# Antibody Fv designs against a hemerythrin-like domain-containing protein

The target is a hemerythrin-like domain-containing protein from an unclassified Microbulbifer: MDQDIKSQLRIIFRKSEEVFGAENSLGTPDLLPFCNSILELYKAASDMHMEFEEAFIEDFDIHKECTWELAQVCMYHLRLPKYKTHLEKRLKEARSAPDWRAIPVIEHILNAYEDPWKDKEMFYDTNS

The starting Fv, with VH and VL each numbered sequentially, is: VH: EVQLVESGGGLVQPGGSLRLSCATSGYTFDGSSMHWMRQAPGKGLEWVAGIQVNKGITSYADSVKGRFTISVDKSKNTLYLQMNSLRAEDTAVYYCARRKLLIDLYSDTPSHVWGQGTLVTVSS VL: DIQMTQSPSSLSASVGDRVTITCRASQDVALSLNWYQQKPGKAPKLLIYYVFIRQSGVPSRFSGSGSGTDYTLTISSLQPEDFATYYCQQFYGTPWTFGAGTKVEIK

All structures and binding effects described here are computed predictions, not laboratory measurements.

## VH serine 111 to isoleucine and VL serine 32 to arginine

VH Ser111, in CDR-H3, hydrogen bonds to target Glu40, while VL Ser32, in CDR-L1, grazes target Pro33. If both substitutions are made, the parent sequence is predicted to remain by far the better binder.

The variant has no reliable placement on the target. Isoleucine cannot supply the serine's hydrogen bond, and arginine may crowd the proline, so either could be responsible.

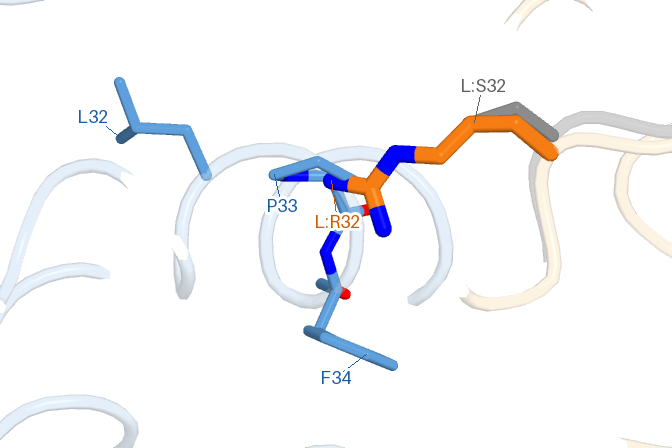
VL serine 32 to arginine is overlaid on the parent pose near target Leu32, Pro33 and Phe34, with the old side chain gray, the new one orange and the target blue. The close-ups each come from a single predicted structure, whose polar contacts are dashed; the description keeps to bonds found in a majority of the models.

## VH leucine 105 to lysine and VH serine 111 to tyrosine

VH Leu105 rests against target Leu39, Tyr42 and Leu78, and VH Ser111 bonds to target Glu40. Once these substitutions are in, predicted affinity is much lower.

No dependable pose emerges. A charge probably suits that hydrophobic patch poorly, though the bulky tyrosine could also be at fault.

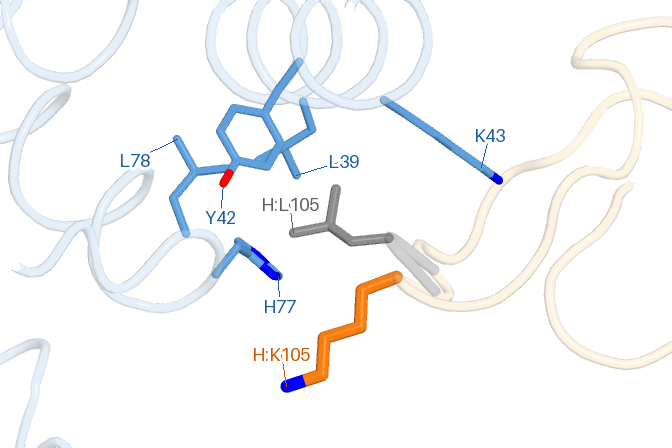
VH leucine 105 to lysine is overlaid on the parent pose near target Leu39, Tyr42 and Leu78.

## VH leucine 102 to phenylalanine and VH isoleucine 103 to valine

In CDR-H3, Leu102 has no stable contact, while Ile103 lies against target Asn36, Leu39 and Glu40. This design is predicted to perform better than the parent sequence and replaces it.

VH Phe102 reaches target Tyr124, and VH Val103 keeps all three neighbours. VH Leu105 also gains target Lys43, while VL Ala30 loses target Pro33 and VL Asp28 nears the like-charged target Glu18. Added aromatic packing and an easier fit for valine are both plausible explanations.

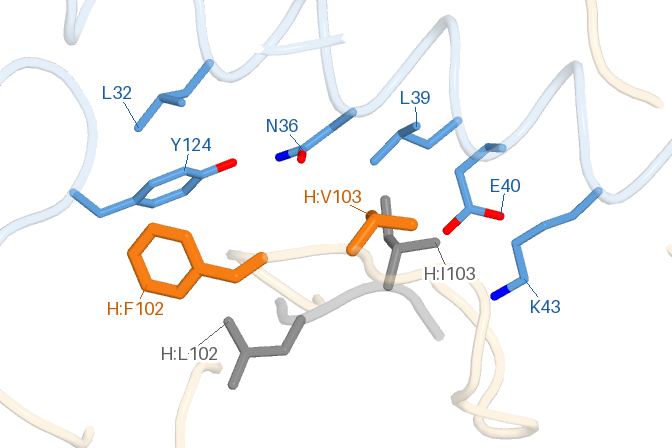
VH leucine 102 to phenylalanine and isoleucine 103 to valine are shown with target Asn36, Leu39, Glu40 and Tyr124.

## VH valine 103 to isoleucine and VL leucine 31 to isoleucine

VH Val103 contacts target Asn36, Leu39 and Glu40, and VL Leu31 nestles among target Ile11, Ile12, Lys15 and Phe34. Modelled engagement of the target wanes, so the parent sequence stays.

VH Ile103 has the same partners, but VL Ile31 retains only Ile12 and Phe34. Branching closer to the backbone may spoil its reach, although the VH substitution could contribute.

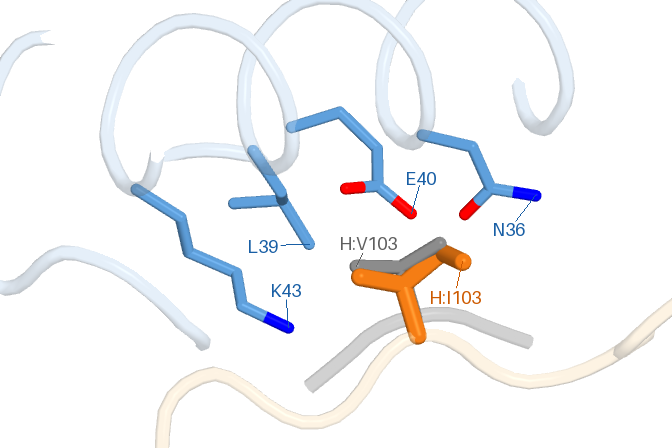
VH valine 103 to isoleucine is shown with target Asn36, Leu39 and Glu40.

## VL tyrosine 50 to lysine

VL Tyr50, in CDR-L2, leans on target Ser37. Carrying lysine here, the Fv is expected to bind about like the parent sequence, which is retained.

The lysine hydrogen bonds to target Ser37 and the Pro33 backbone. VL Ala30 gains target Lys15 and VL Ile53 gains Ser37, but VL Leu31 loses target Phe34. The gains and losses appear to cancel.

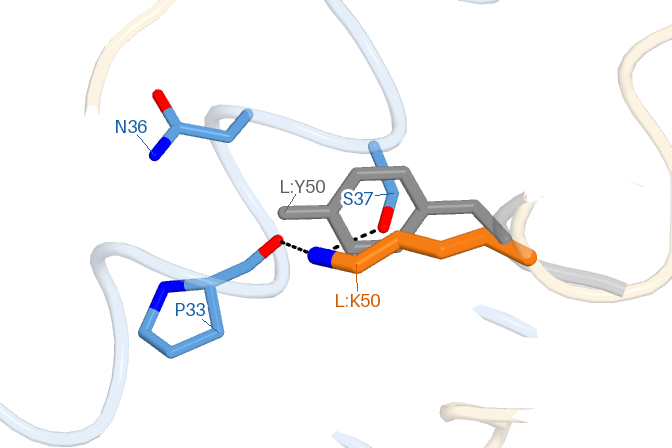
VL tyrosine 50 to lysine is shown with target Pro33, Asn36 and Ser37.

## VH phenylalanine 102 to histidine and VH serine 111 to leucine

VH Phe102 sits against target Tyr124, and VH Ser111 now only brushes target Glu40. With these substitutions, predicted binding comes out far weaker than for the parent sequence.

The pose becomes uncertain. Histidine offers a smaller, more polar ring, and leucine puts hydrophobic bulk beside a carboxylate; either might explain the loss.

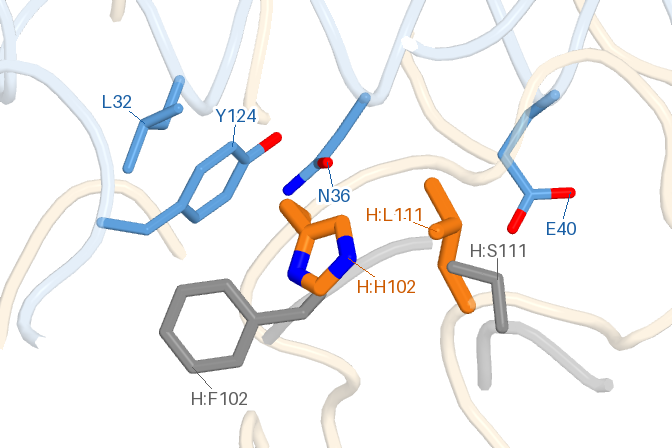
VH phenylalanine 102 to histidine and serine 111 to leucine are overlaid on the parent pose near target Glu40 and Tyr124.

## VH glutamine 52 to arginine and VH valine 103 to isoleucine

VH Gln52, in CDR-H2, makes no lasting contact, while VH Val103 meets target Asn36, Leu39 and Glu40. If this pair goes ahead, the parent sequence is predicted to bind much better than the variant.

VH Arg52 bonds to the backbone of target Thr126 and touches Ser128, and VH Ile103 keeps valine's partners. These contacts do not explain the decline.

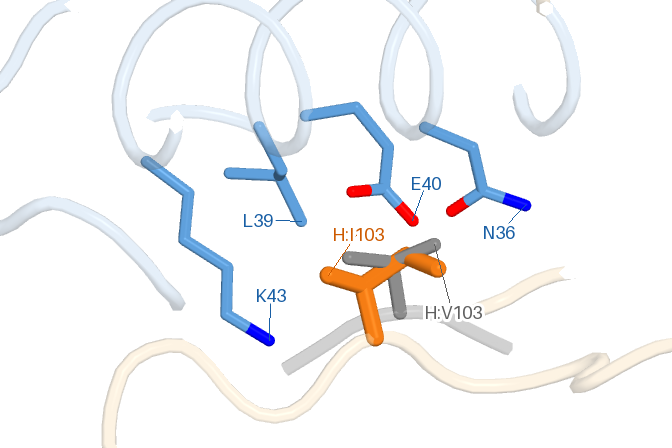
VH valine 103 to isoleucine is shown beside target Asn36, Leu39, Glu40 and Lys43.

## VL isoleucine 53 to valine

VL Ile53, in CDR-L2, packs against target Glu40 and Leu41. Once valine is in place, predicted affinity is much higher, and this design becomes the parent sequence.

Valine keeps both contacts, and VL Ala30 picks up target Lys15. Removing one methylene may let VL settle more comfortably against the helices, though the contacts alone hardly account for so large a gain.

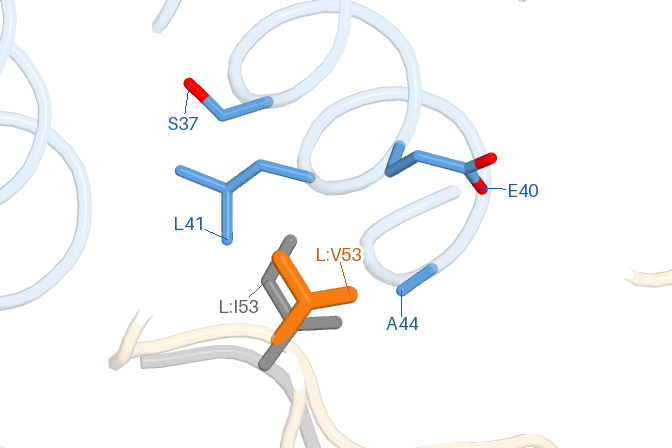
VL isoleucine 53 to valine is shown with target Ser37, Glu40, Leu41 and Ala44.

## VH leucine 101 to threonine and VH phenylalanine 102 to glutamine

VH Leu101 makes a backbone hydrogen bond to target Asn36, and VH Phe102 now touches target Leu32, Tyr124 and Ser128. The variant is predicted to perform far worse than the parent sequence.

It finds no convincing pose. Two polar replacements probably sacrifice hydrophobic packing or reshape CDR-H3, but their effects cannot be separated.

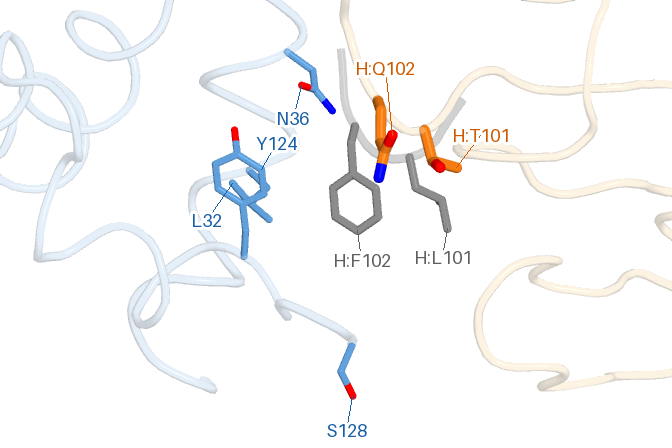
VH leucine 101 to threonine and phenylalanine 102 to glutamine are shown with target Leu32, Asn36, Tyr124 and Ser128.

## VH asparagine 54 to histidine and VH valine 103 to glutamine

VH Asn54, in CDR-H2, has no steady partner. VH Val103 contacts target Asn36, Leu39 and Glu40, with a backbone hydrogen bond to Asn36. Computed engagement falls sharply relative to the parent sequence.

VH His54 likewise finds no partner, and VH Gln103 keeps valine's contacts. However, VH Ser111 loses its bond to target Glu40, and VL Ala30 loses target Lys15. The longer glutamine may nudge the interface apart, though an indirect effect of histidine remains possible.

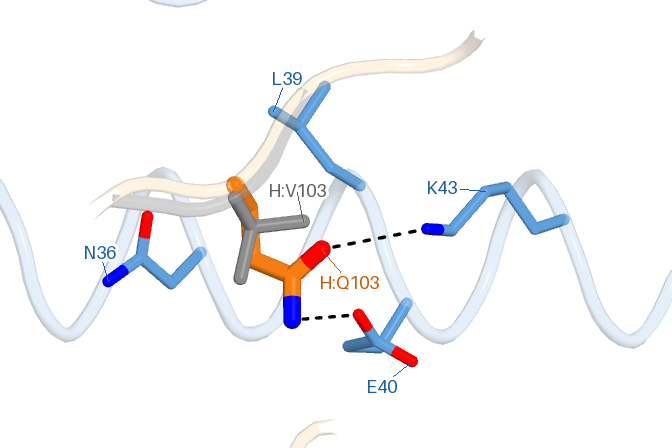
VH valine 103 to glutamine is shown with target Asn36, Leu39 and Glu40.

## VL alanine 30 to tyrosine

VL Ala30, in CDR-L1, touches target Lys15. Carrying tyrosine, the Fv is predicted to bind much worse than the parent sequence.

The ring adds target Val19 and Phe34, and VL Tyr50 gains target Glu40. But VH Val103 loses its bond to target Asn36, VH Leu105 loses target Tyr42, and VL Leu31 loses target Ile11. Bulk at this edge seems to shift the Fv at the expense of its central contacts.

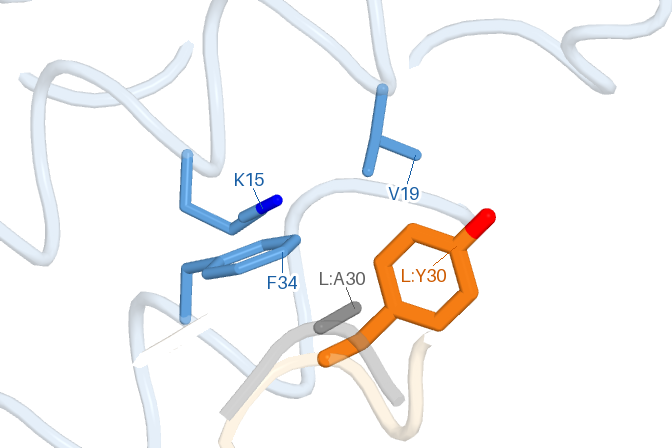
VL alanine 30 to tyrosine is shown with target Lys15, Val19 and Phe34.

## VL phenylalanine 52 to histidine and VL arginine 54 to tryptophan

VL Phe52 covers target Gln8, Ile11 and Ile12, while VL Arg54 skims target Ala44. With this pair, modelled binding is far weaker than for the parent sequence.

No trustworthy pose remains. Histidine is probably a poorer partner for two isoleucines, and tryptophan may disturb CDR-L2.

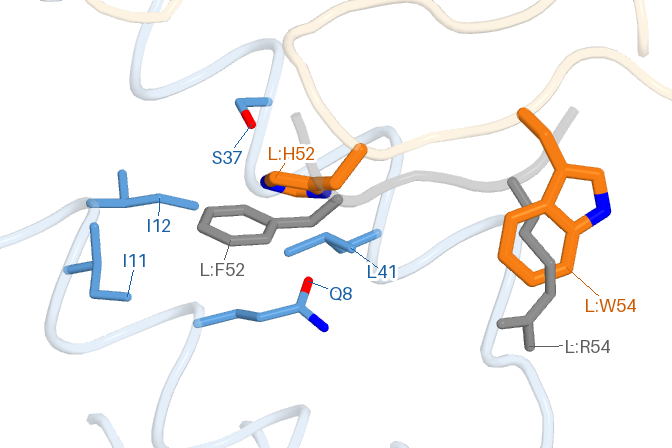
VL phenylalanine 52 to histidine and arginine 54 to tryptophan are shown with target Gln8, Ile11, Ile12 and Leu41.

## VL alanine 30 to arginine and VL valine 53 to isoleucine

VL Ala30 contacts target Lys15, and VL Val53 contacts target Glu40 and Leu41. If both are replaced, the parent sequence is expected to be much the better binder.

VL Arg30 forms a salt bridge with target Asp30 and touches target Val19, Pro33 and Phe34, while VL Ile53 keeps valine's partners. As with tyrosine at VL 30, the VH Val103 bond to target Asn36 and the VL Leu31 contact with target Ile11 disappear. Bulk may again be costly, but restoring isoleucine also undoes a large gain and could suffice.

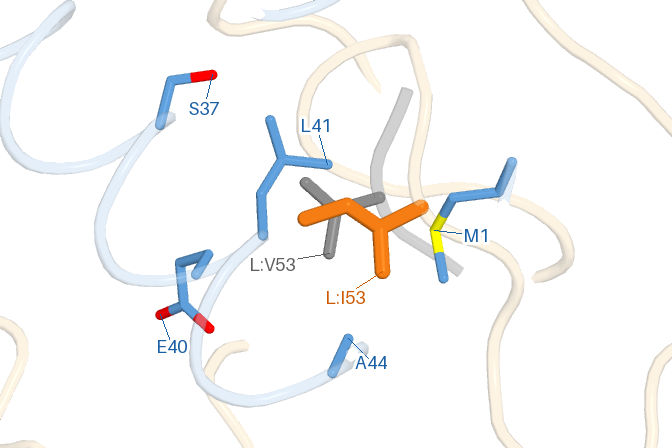
VL valine 53 to isoleucine is shown with target Glu40, Leu41 and Ala44.

## VH phenylalanine 102 to glutamine and VH valine 103 to arginine

VH Phe102 contacts target Leu32, Tyr124 and Ser128, and VH Val103 sits against target Asn36, Leu39 and Glu40. Once both are substituted, predicted affinity drops far below that of the parent sequence.

The variant cannot be placed reliably. Arginine might be expected to pair with Glu40, but it probably lacks room, and the neighbouring aromatic packing is removed too.

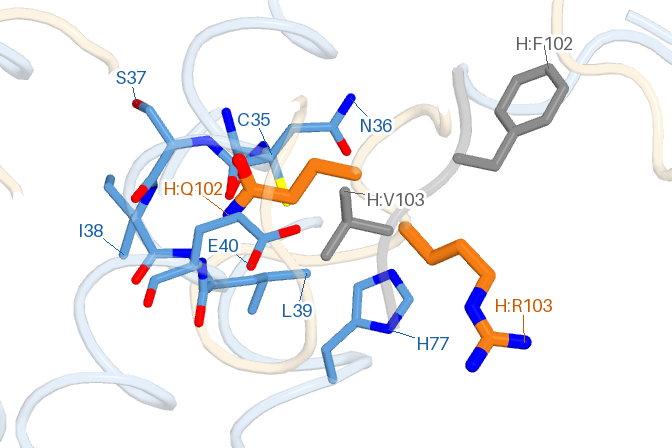
VH phenylalanine 102 to glutamine and valine 103 to arginine are overlaid on the parent pose near target Asn36, Leu39 and Glu40.

## VH leucine 105 to isoleucine and VL serine 32 to glutamine

VH Leu105 lies against target Leu39, Tyr42, Lys43 and Leu78, while VL Ser32 has no consistent contact. This design is predicted to outperform the parent sequence and is carried forward.

VH Ile105 keeps the same partners and VL Gln32 reaches target Pro33, although VL Ala30 loses target Lys15. The gain could come from a better hydrophobic fit, the added contact, or both.

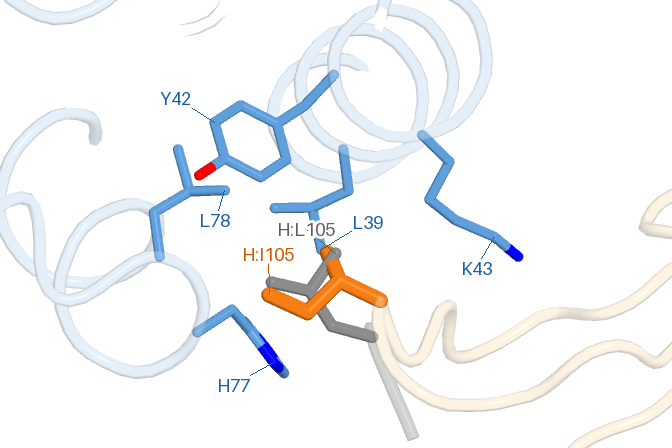
VH leucine 105 to isoleucine is shown with target Leu39, Tyr42, Lys43 and Leu78.

## What the predictions favor

The best design carries VH Phe102, Val103 and Ile105 with VL Gln32 and Val53. It has a confidently modelled interface and is predicted to bind far better than the start.

Its sequence is: VH: EVQLVESGGGLVQPGGSLRLSCATSGYTFDGSSMHWMRQAPGKGLEWVAGIQVNKGITSYADSVKGRFTISVDKSKNTLYLQMNSLRAEDTAVYYCARRKLFVDIYSDTPSHVWGQGTLVTVSS VL: DIQMTQSPSSLSASVGDRVTITCRASQDVALQLNWYQQKPGKAPKLLIYYVFVRQSGVPSRFSGSGSGTDYTLTISSLQPEDFATYYCQQFYGTPWTFGAGTKVEIK

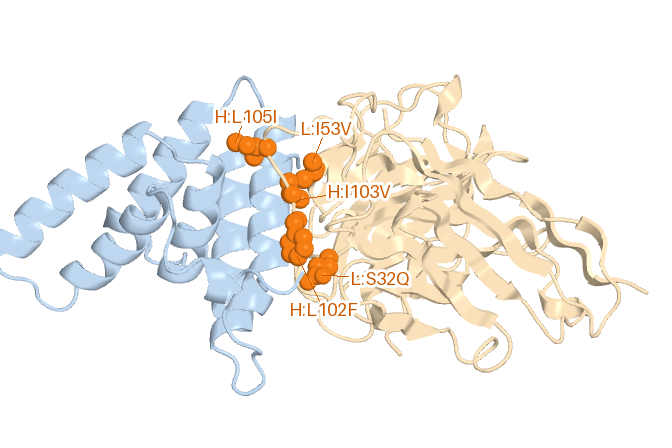
The final complex is shown with the target pale blue, the Fv pale orange and the substituted side chains as orange spheres.

In CDR-H3, the predictions favor an aromatic at VH 102 against target Tyr124, a compact hydrophobe at VH 103 by target Leu39, and a branched hydrophobe at VH 105 against target Leu39, Tyr42 and Leu78. The loop's backbone bonds to target Asn36 and Lys43, and the small VH Ser111 bonds to target Glu40.

In VL, they favor keeping Leu31 and Phe52 over target Ile11 and Ile12, with Asp28 paired to target Lys15 and Tyr49 bonded to target Glu40. VL 32 accommodates glutamine, and VL 50 accepts tyrosine or lysine. The clearest isolated preferences are valine over isoleucine at VL 53 and alanine over tyrosine at VL 30.

The predictions argue against bulk at VL 30 or VH 111 and against polar replacements at the hydrophobic positions, although most of that evidence comes from paired substitutions. Extra contacts at the edge appear worthwhile only when the central ones survive.